# Substitutions in a helical minibinder against a HIT family protein

The target was a HIT family protein, or possibly one domain of it, from Candidatus Hepatoplasma crinochetorum.

Target sequence: MEKEIFLKIIEGKTEALKLYEDNLLIVIMDIYPFNPGHILIIPKIWKENIYQEDDKTILALFKTAKKISDLQEKKLKAKGTKILFNNGAFAGQKVFHTHMHIIPFFDGQTSQRLNNLSIEEIYQMLKK

Starting binder, 78 residues: MSDEGLSPERRERRERLIGRIEYLLLGLGHVLEDIAEGAAAEARGEPPRNPEAVAAAAYQAKQAERLAEKVRRDLEEL

The predicted pose of the binder on its target:
């Protein structure tokens, strides 16, 4: 009865670069980012995707997403963010545990600089 | 040498490393699935299901290389 990766991370059995945690959510760096500073917001209580989430969790997800987008703008100089869920395998969901993607976007000069940094280096910039 | 022969500290490092490898491999599998799906969609004249992942494939590969290198270094220290 092996638990999926996000539950293992929530339980501390698998290491992740954690930016924030409260009683509802954990916020971690994506280790296969679409852009530098791509972040995941993950509810701690398992539901398959957003169709099963209650309103309290959905509100918490979006409130946290706004804070993360602001952090990406201030610390990484993001010019904008995409905020999305993949709900269902046909829409690209691969881990069947709700998670929100916060994907930052940059001008070319900033992108050039950040693309040369490791995920851990980006993480440290966000933690400062 | 068996797991019982390792010190508690070395056993813990080994377990953490195994968990990191599992996470790395899971994520790489997802990257490869998106690339393969994108290629199949292109052959059908259709858009990929996850166009952001397809567009990010080169960057994701660079991160995979970095993650694998860190694993290699940590293995040498066990």
């Amino acid at each position: 009865m092996e638990k999926e990766i996000f539950l293992k991370i929530i339980e501390g059995k698998t290491e992740a670069l954690k930016l924030y945690e409260d009683n509802l959510l954990i916020v971690i760096m994506d280790i296969y980012p679409f852009n530098p500073g791509h972040i995941l917001i993950i509810p701690k209580i398992w539901k398959e995707n957003i169709y099963q989430e209650d309103d309290k969790t959905i509100l918490a997800l979006f409130k946290t997403a706004k804070k993360i987008s602001d952090l990406q703008e201030k610390k990484l100089k993001a010019k904008g963010t995409k905020i999305l869920f993949n709900n269902g395998a046909f829409a690209g969901q691969k881990v069947f545990h709700t998670h929100m993607h916060i994907i930052p976007f940059f001008d070319g000069q900033t992108s050039q600089r950040l693309n040369n940094l490791s995920i851990e280096e980006i993480y440290q910039m966000l933690k400062k | 040498m068996s797991d019982e022969g390792l010190s508690p500290e070395r056993r813990e490092r080994r377990e953490r490393l195994i968990g990191r490898i599992e996470y790395l491999l899971l994520g790489l599998g997802h990257v490869l699935e998106d690339i393969a799906e994108g290629a199949a969609a292109e052959a059908r004249g259709e858009p990929p299901r996850n166009p952001e992942a397809v567009a990010a494939a080169a960057y994701q590969a660079k991160q995979a290389e970095r993650l694998a290198e860190k694993v290699r270094r940590d293995l040498e220290e066990l």

The site centred on a target loop running from I31 to P36, which included the aromatic residues Y32 and F34. Around it lay a helix bearing I5 and I9, a loop bearing K94, and the stretch from N115 to I119. The binder met this surface with two helices.

All structures and outcomes here were computed, with each change judged from a predicted complex rather than an experiment. Each variant was compared with its parent, the best design up to that point.

## 1. Positions 23 and 52

Y to F at position 23, with E to D at position 52, ranked lower than the parent. Binder Y23 had rested against target I5, I9, T14 and I31, while binder E52 touched target F34 and formed a salt bridge with K82. The substitutions removed a hydroxyl and shortened an acid. No reliable binding pose emerged, so neither could be singled out.

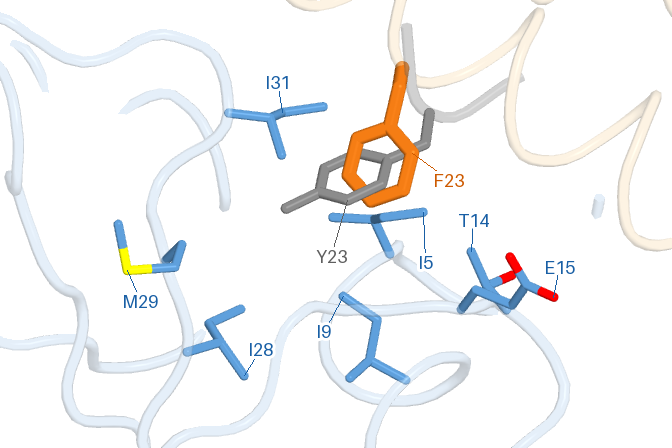
Y to F at position 23 near target I5, I9, T14 and I31, with the old side chain gray, the new one orange and target residues blue. In every panel, a dashed line is a polar contact in that particular model; the description keeps to bonds found in a majority of the models.

## 2. Positions 20 and 30

The predicted effect of R to K at position 20 and H to Y at position 30 was negative. The lysine turned a simple contact with target E15 into a salt bridge, and the larger tyrosine reached beyond target K94 to V95. However, binder Y23, V31 and L67 lost contacts with target T14, Y32 and I31, respectively, which may have outweighed the gains.

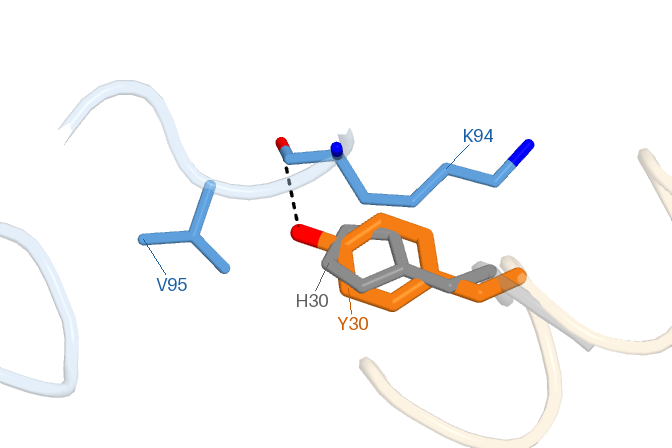
H to Y at position 30, beside target K94 and V95.

## 3. Positions 26 and 66

L to F at position 26, paired with R to P at position 66, underperformed in silico. Binder L26 had touched target I5, and binder R66 had hydrogen-bonded to the backbone of target N116 and L117. The variant could not be placed with confidence. Proline cannot donate those bonds and disrupts helices, although the bulkier phenylalanine may also have contributed.

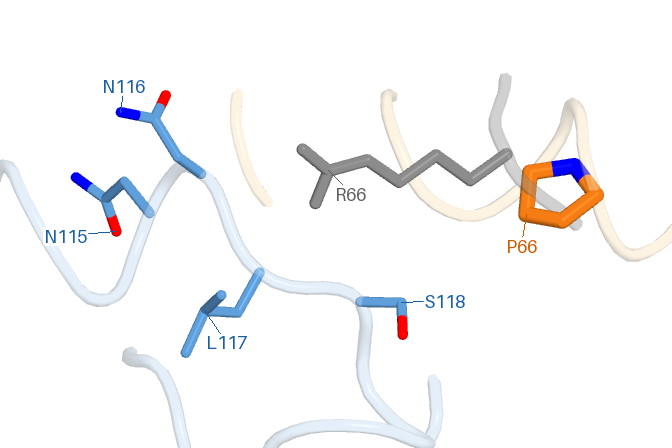
R to P at position 66, with target N115 through S118.

## 4. Positions 19 and 52

G to N at position 19 and E to L at position 52 together ranked higher. The glycine had only grazed target T14, whereas asparagine lay against it and hydrogen-bonded to the backbone of target K13. Leucine gave up the salt bridge to target K82 but kept contact with F34, a plausible partner for a nonpolar side chain. Either substitution could have driven the gain, and both were carried forward.

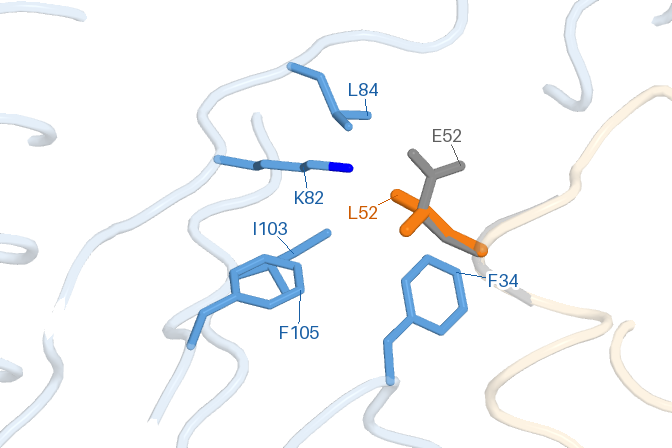
E to L at position 52, among target F34, K82, L84, I103 and F105.

## 5. Positions 28 and 33

With L to D at position 28 and E to L at position 33, the predicted effect was strongly negative. Binder L28 had leaned on target Y32, and binder E33 on target K94. No dependable pose remained. Putting a charge against the aromatic ring and removing an acid beside the lysine were both plausible costs.

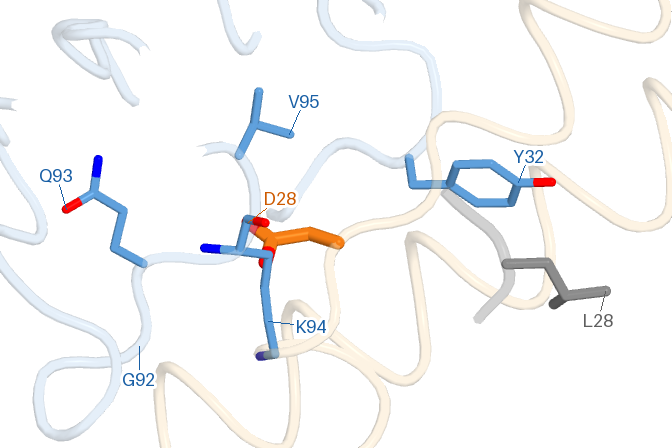
L to D at position 28 near target Y32 and K94, with the variant overlaid on the earlier design's pose.

## 6. Positions 23 and 59

Y to D at position 23 plus Y to R at position 59 ranked far lower. Binder Y23 had covered the patch around target I5 and I9, and binder Y59 had spanned target P33 through P36 and N115. Replacing both rings with charged groups probably stripped away much of the close packing, and the prediction settled on no trustworthy arrangement.

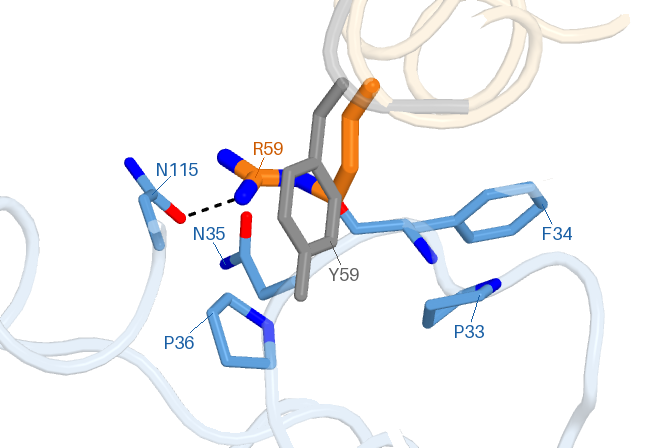
Y to R at position 59, beside target P33 through P36 and N115.

## 7. Position 30

H to E at position 30, on its own, underperformed in silico. An acid might seem a natural partner for target K94, but glutamate merely touched it, as histidine had, without forming a salt bridge. Binder L26 also lost contact with target I5, suggesting a small shift along the first helix.

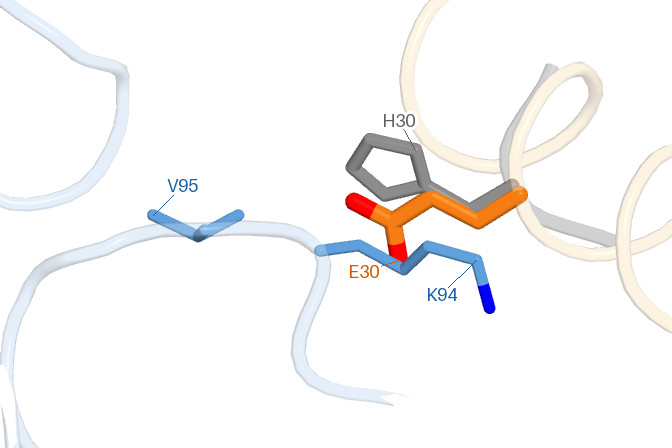
H to E at position 30, near target K94 and V95.

## 8. Positions 52 and 53

L to S at position 52 and A to P at position 53 had a large negative predicted effect. Both original side chains had sat against target F34, and the variant's placement was uncertain. Serine offered little nonpolar surface to that ring, while proline may have distorted the second helix.

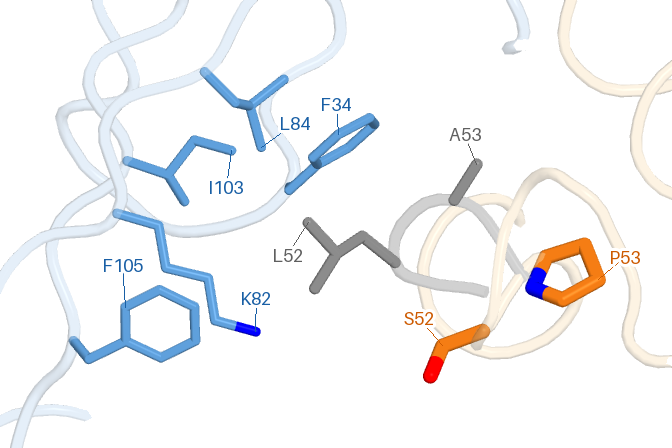
L to S at position 52 and A to P at position 53 near target F34, with the variant superimposed on the earlier design's pose.

## 9. Position 59

Alone, Y to D at position 59 ranked lower. The tyrosine's broad contact with target P33 through P36 and N115 shrank to a faint touch on N115. Binder Q63 gained a hydrogen bond to the backbone of target I31 but left P33, and binder L28 left target Y32. The short, charged side chain apparently could not replace the ring's coverage.

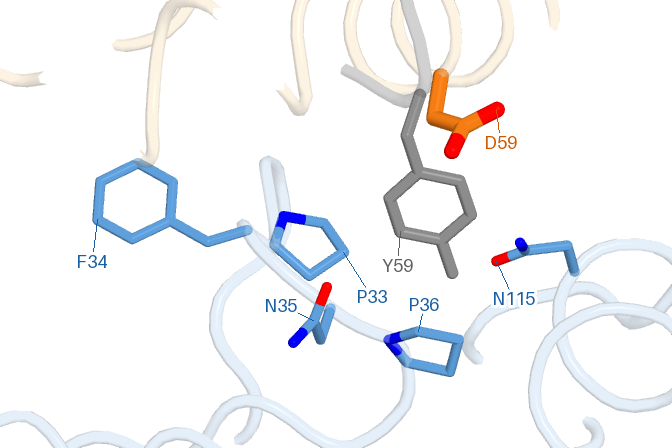
Y to D at position 59, facing target P33 through P36 and N115.

## 10. Position 24

L to M at position 24 outperformed the parent in silico and was kept. Both residues made the same backbone hydrogen bond with target Y32, so the contacts did not explain the gain. The flexible, unbranched methionine may simply have fitted more easily.

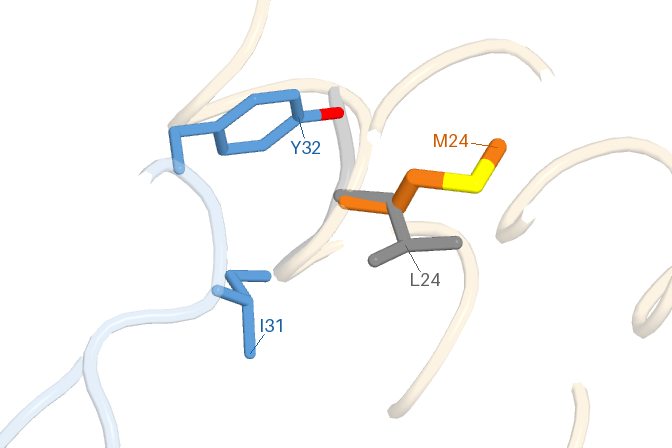
L to M at position 24, next to target I31 and Y32.

## 11. Positions 63 and 66

The predicted effect was positive for Q to I at position 63 with R to Q at position 66, and this variant became the parent. Isoleucine retained the contacts with target P33 and I119, plausibly suiting these nonpolar neighbours better. The new glutamine stayed against target S118 but lost arginine's hydrogen bonds to the N116 and L117 backbone. Neither substitution was tested alone.

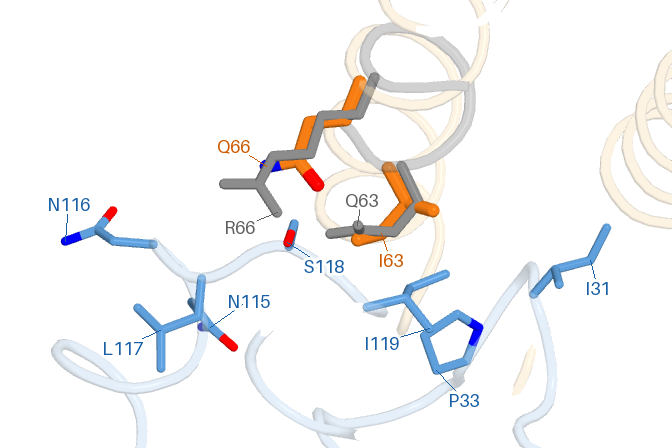
Q to I at position 63 and R to Q at position 66, with target P33, S118 and I119.

## 12. Positions 20 and 58

R to Q at position 20 and A to P at position 58 left the ranking essentially unchanged, and the parent stayed. Where arginine had only brushed target E15, glutamine hydrogen-bonded to its backbone, but binder R16 lost its packing against E15, perhaps an even trade. Position 58 made no consistent target contact with either residue.

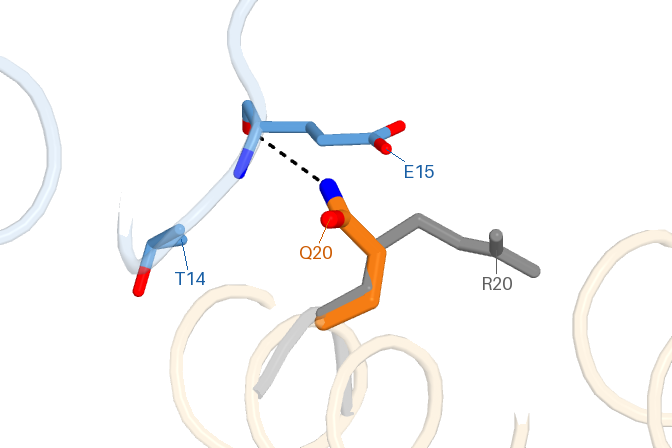
R to Q at position 20, near target T14 and E15.

## 13. Positions 34 and 76

D to N at position 34, with E to A at position 76, was neutral in silico and was not adopted. The uncharged asparagine lost the salt bridge to target K94, but binder E33 formed one instead, possibly compensating. Position 76 had no lasting contact with the target before or after.

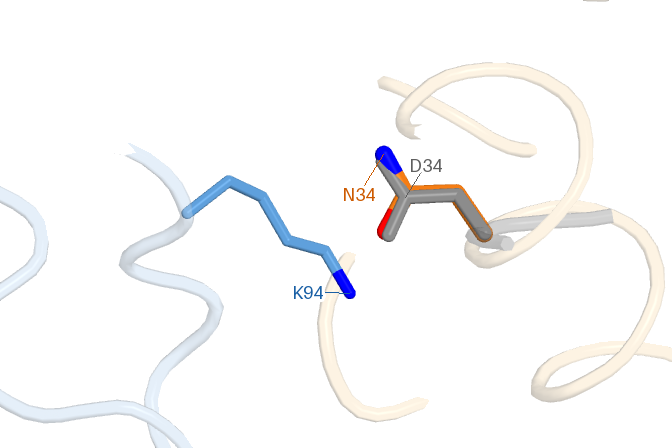
D to N at position 34, beside target K94.

## 14. Positions 19 and 28

N to Y at position 19 and L to I at position 28 underperformed by a wide margin. Tyrosine touched target K8, K13 and T14 but lacked asparagine's hydrogen bond to the K13 backbone, and binder R16 lost its salt bridge with target E15. Isoleucine still met target Y32, though its branching is less suited to a helix. Either substitution could have been responsible.

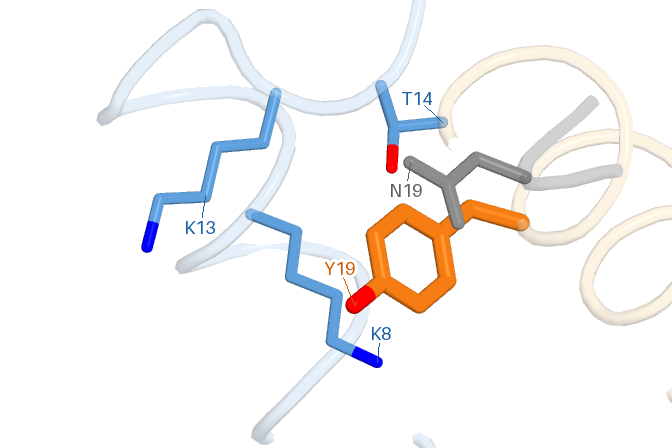
N to Y at position 19, with target K8, K13 and T14.

## 15. Positions 34 and 66

The variant with D to H at position 34 and Q to S at position 66 ranked much lower. Histidine scarcely reached target K94, and serine, shorter than glutamine, lost target S118. Binder E33 again took over the salt bridge, as in the neutral variant 13, so the cost may have come from histidine's bulk or the lost S118 contact.

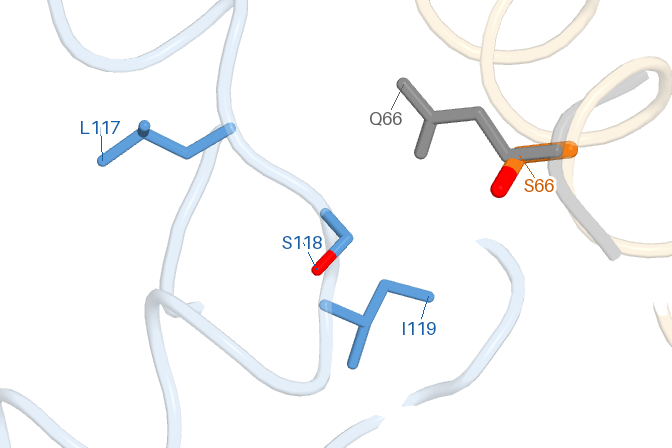
Q to S at position 66, near target L117, S118 and I119.

## 16. Positions 34 and 56

For D to T at position 34 and A to Q at position 56, the predicted effect was sharply negative. Threonine lost target K94, which again paired with binder E33. Glutamine traded alanine's contact with target F34 for hydrogen bonds to N35 and N115. Meanwhile, binder M24 lost its backbone hydrogen bond with target Y32, suggesting that the longer side chain at 56 may have displaced the binder.

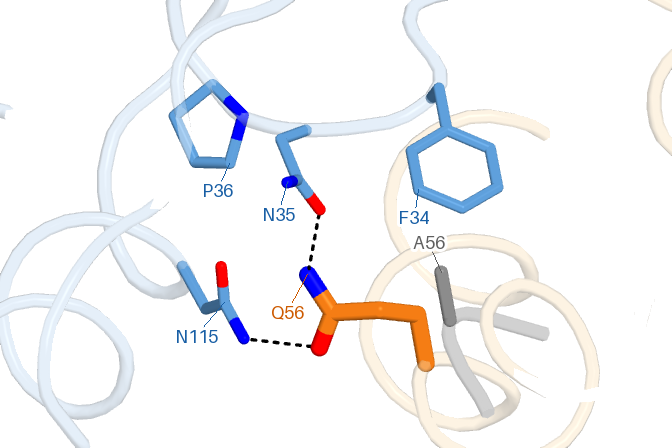
A to Q at position 56 near target F34, N35 and N115, with the old binder overlaid on the new pose.

## 17. Positions 30 and 34

H to Y at position 30 combined with D to W at position 34 ranked lower. Tyrosine added a hydrogen bond to the backbone of target K94 and a contact with V95. Tryptophan lay against target G92 and K94, leaving the salt bridge to binder E33. These added contacts did not explain the decline, although both variants containing Y30 fell below their parents.

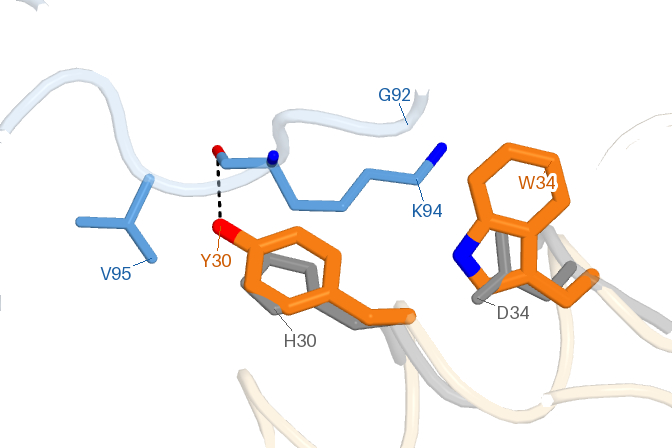
H to Y at position 30 and D to W at position 34, with target G92, K94 and V95.

## What the predictions favored

Variant 11 was the best design overall, ranking far higher than the start with a confidently predicted interface. It carried G to N at position 19, L to M at 24, E to L at 52, Q to I at 63 and R to Q at 66.

Final sequence: MSDEGLSPERRERRERLINRIEYMLLGLGHVLEDIAEGAAAEARGEPPRNPLAVAAAAYQAKIAEQLAEKVRRDLEEL

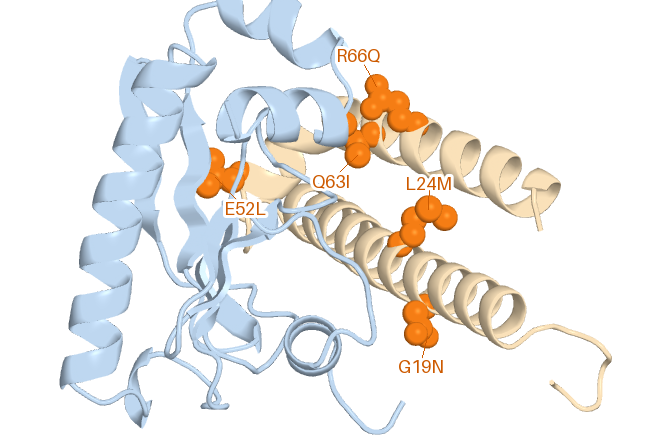
The final complex, with the target pale blue, the binder pale orange and side chains that differ from the start as orange spheres.

The predictions favored aromatic and nonpolar coverage of the target's central loop. The best binder placed Y59 across target P33 through P36, L28 against Y32, and I63 between P33 and I119. Binder L52 and the small A53 and A56 met target F34, while binder Y23 covered target I5, I9 and I31. Methionine was preferred to leucine at position 24.

At the edges, the favored design used polar side chains: binder N19 for the target K13 backbone, Q66 for target S118, and H30 with an acid at 33 or 34 for target K94.

The predictions argued against acids at binder positions 30 and 59. Less certainly, because these came in pairs, they disfavored charges at 23 and 28, large rings at 19, 30 and 34, a longer side chain at 56, and proline at the contacting helical positions 53 and 66.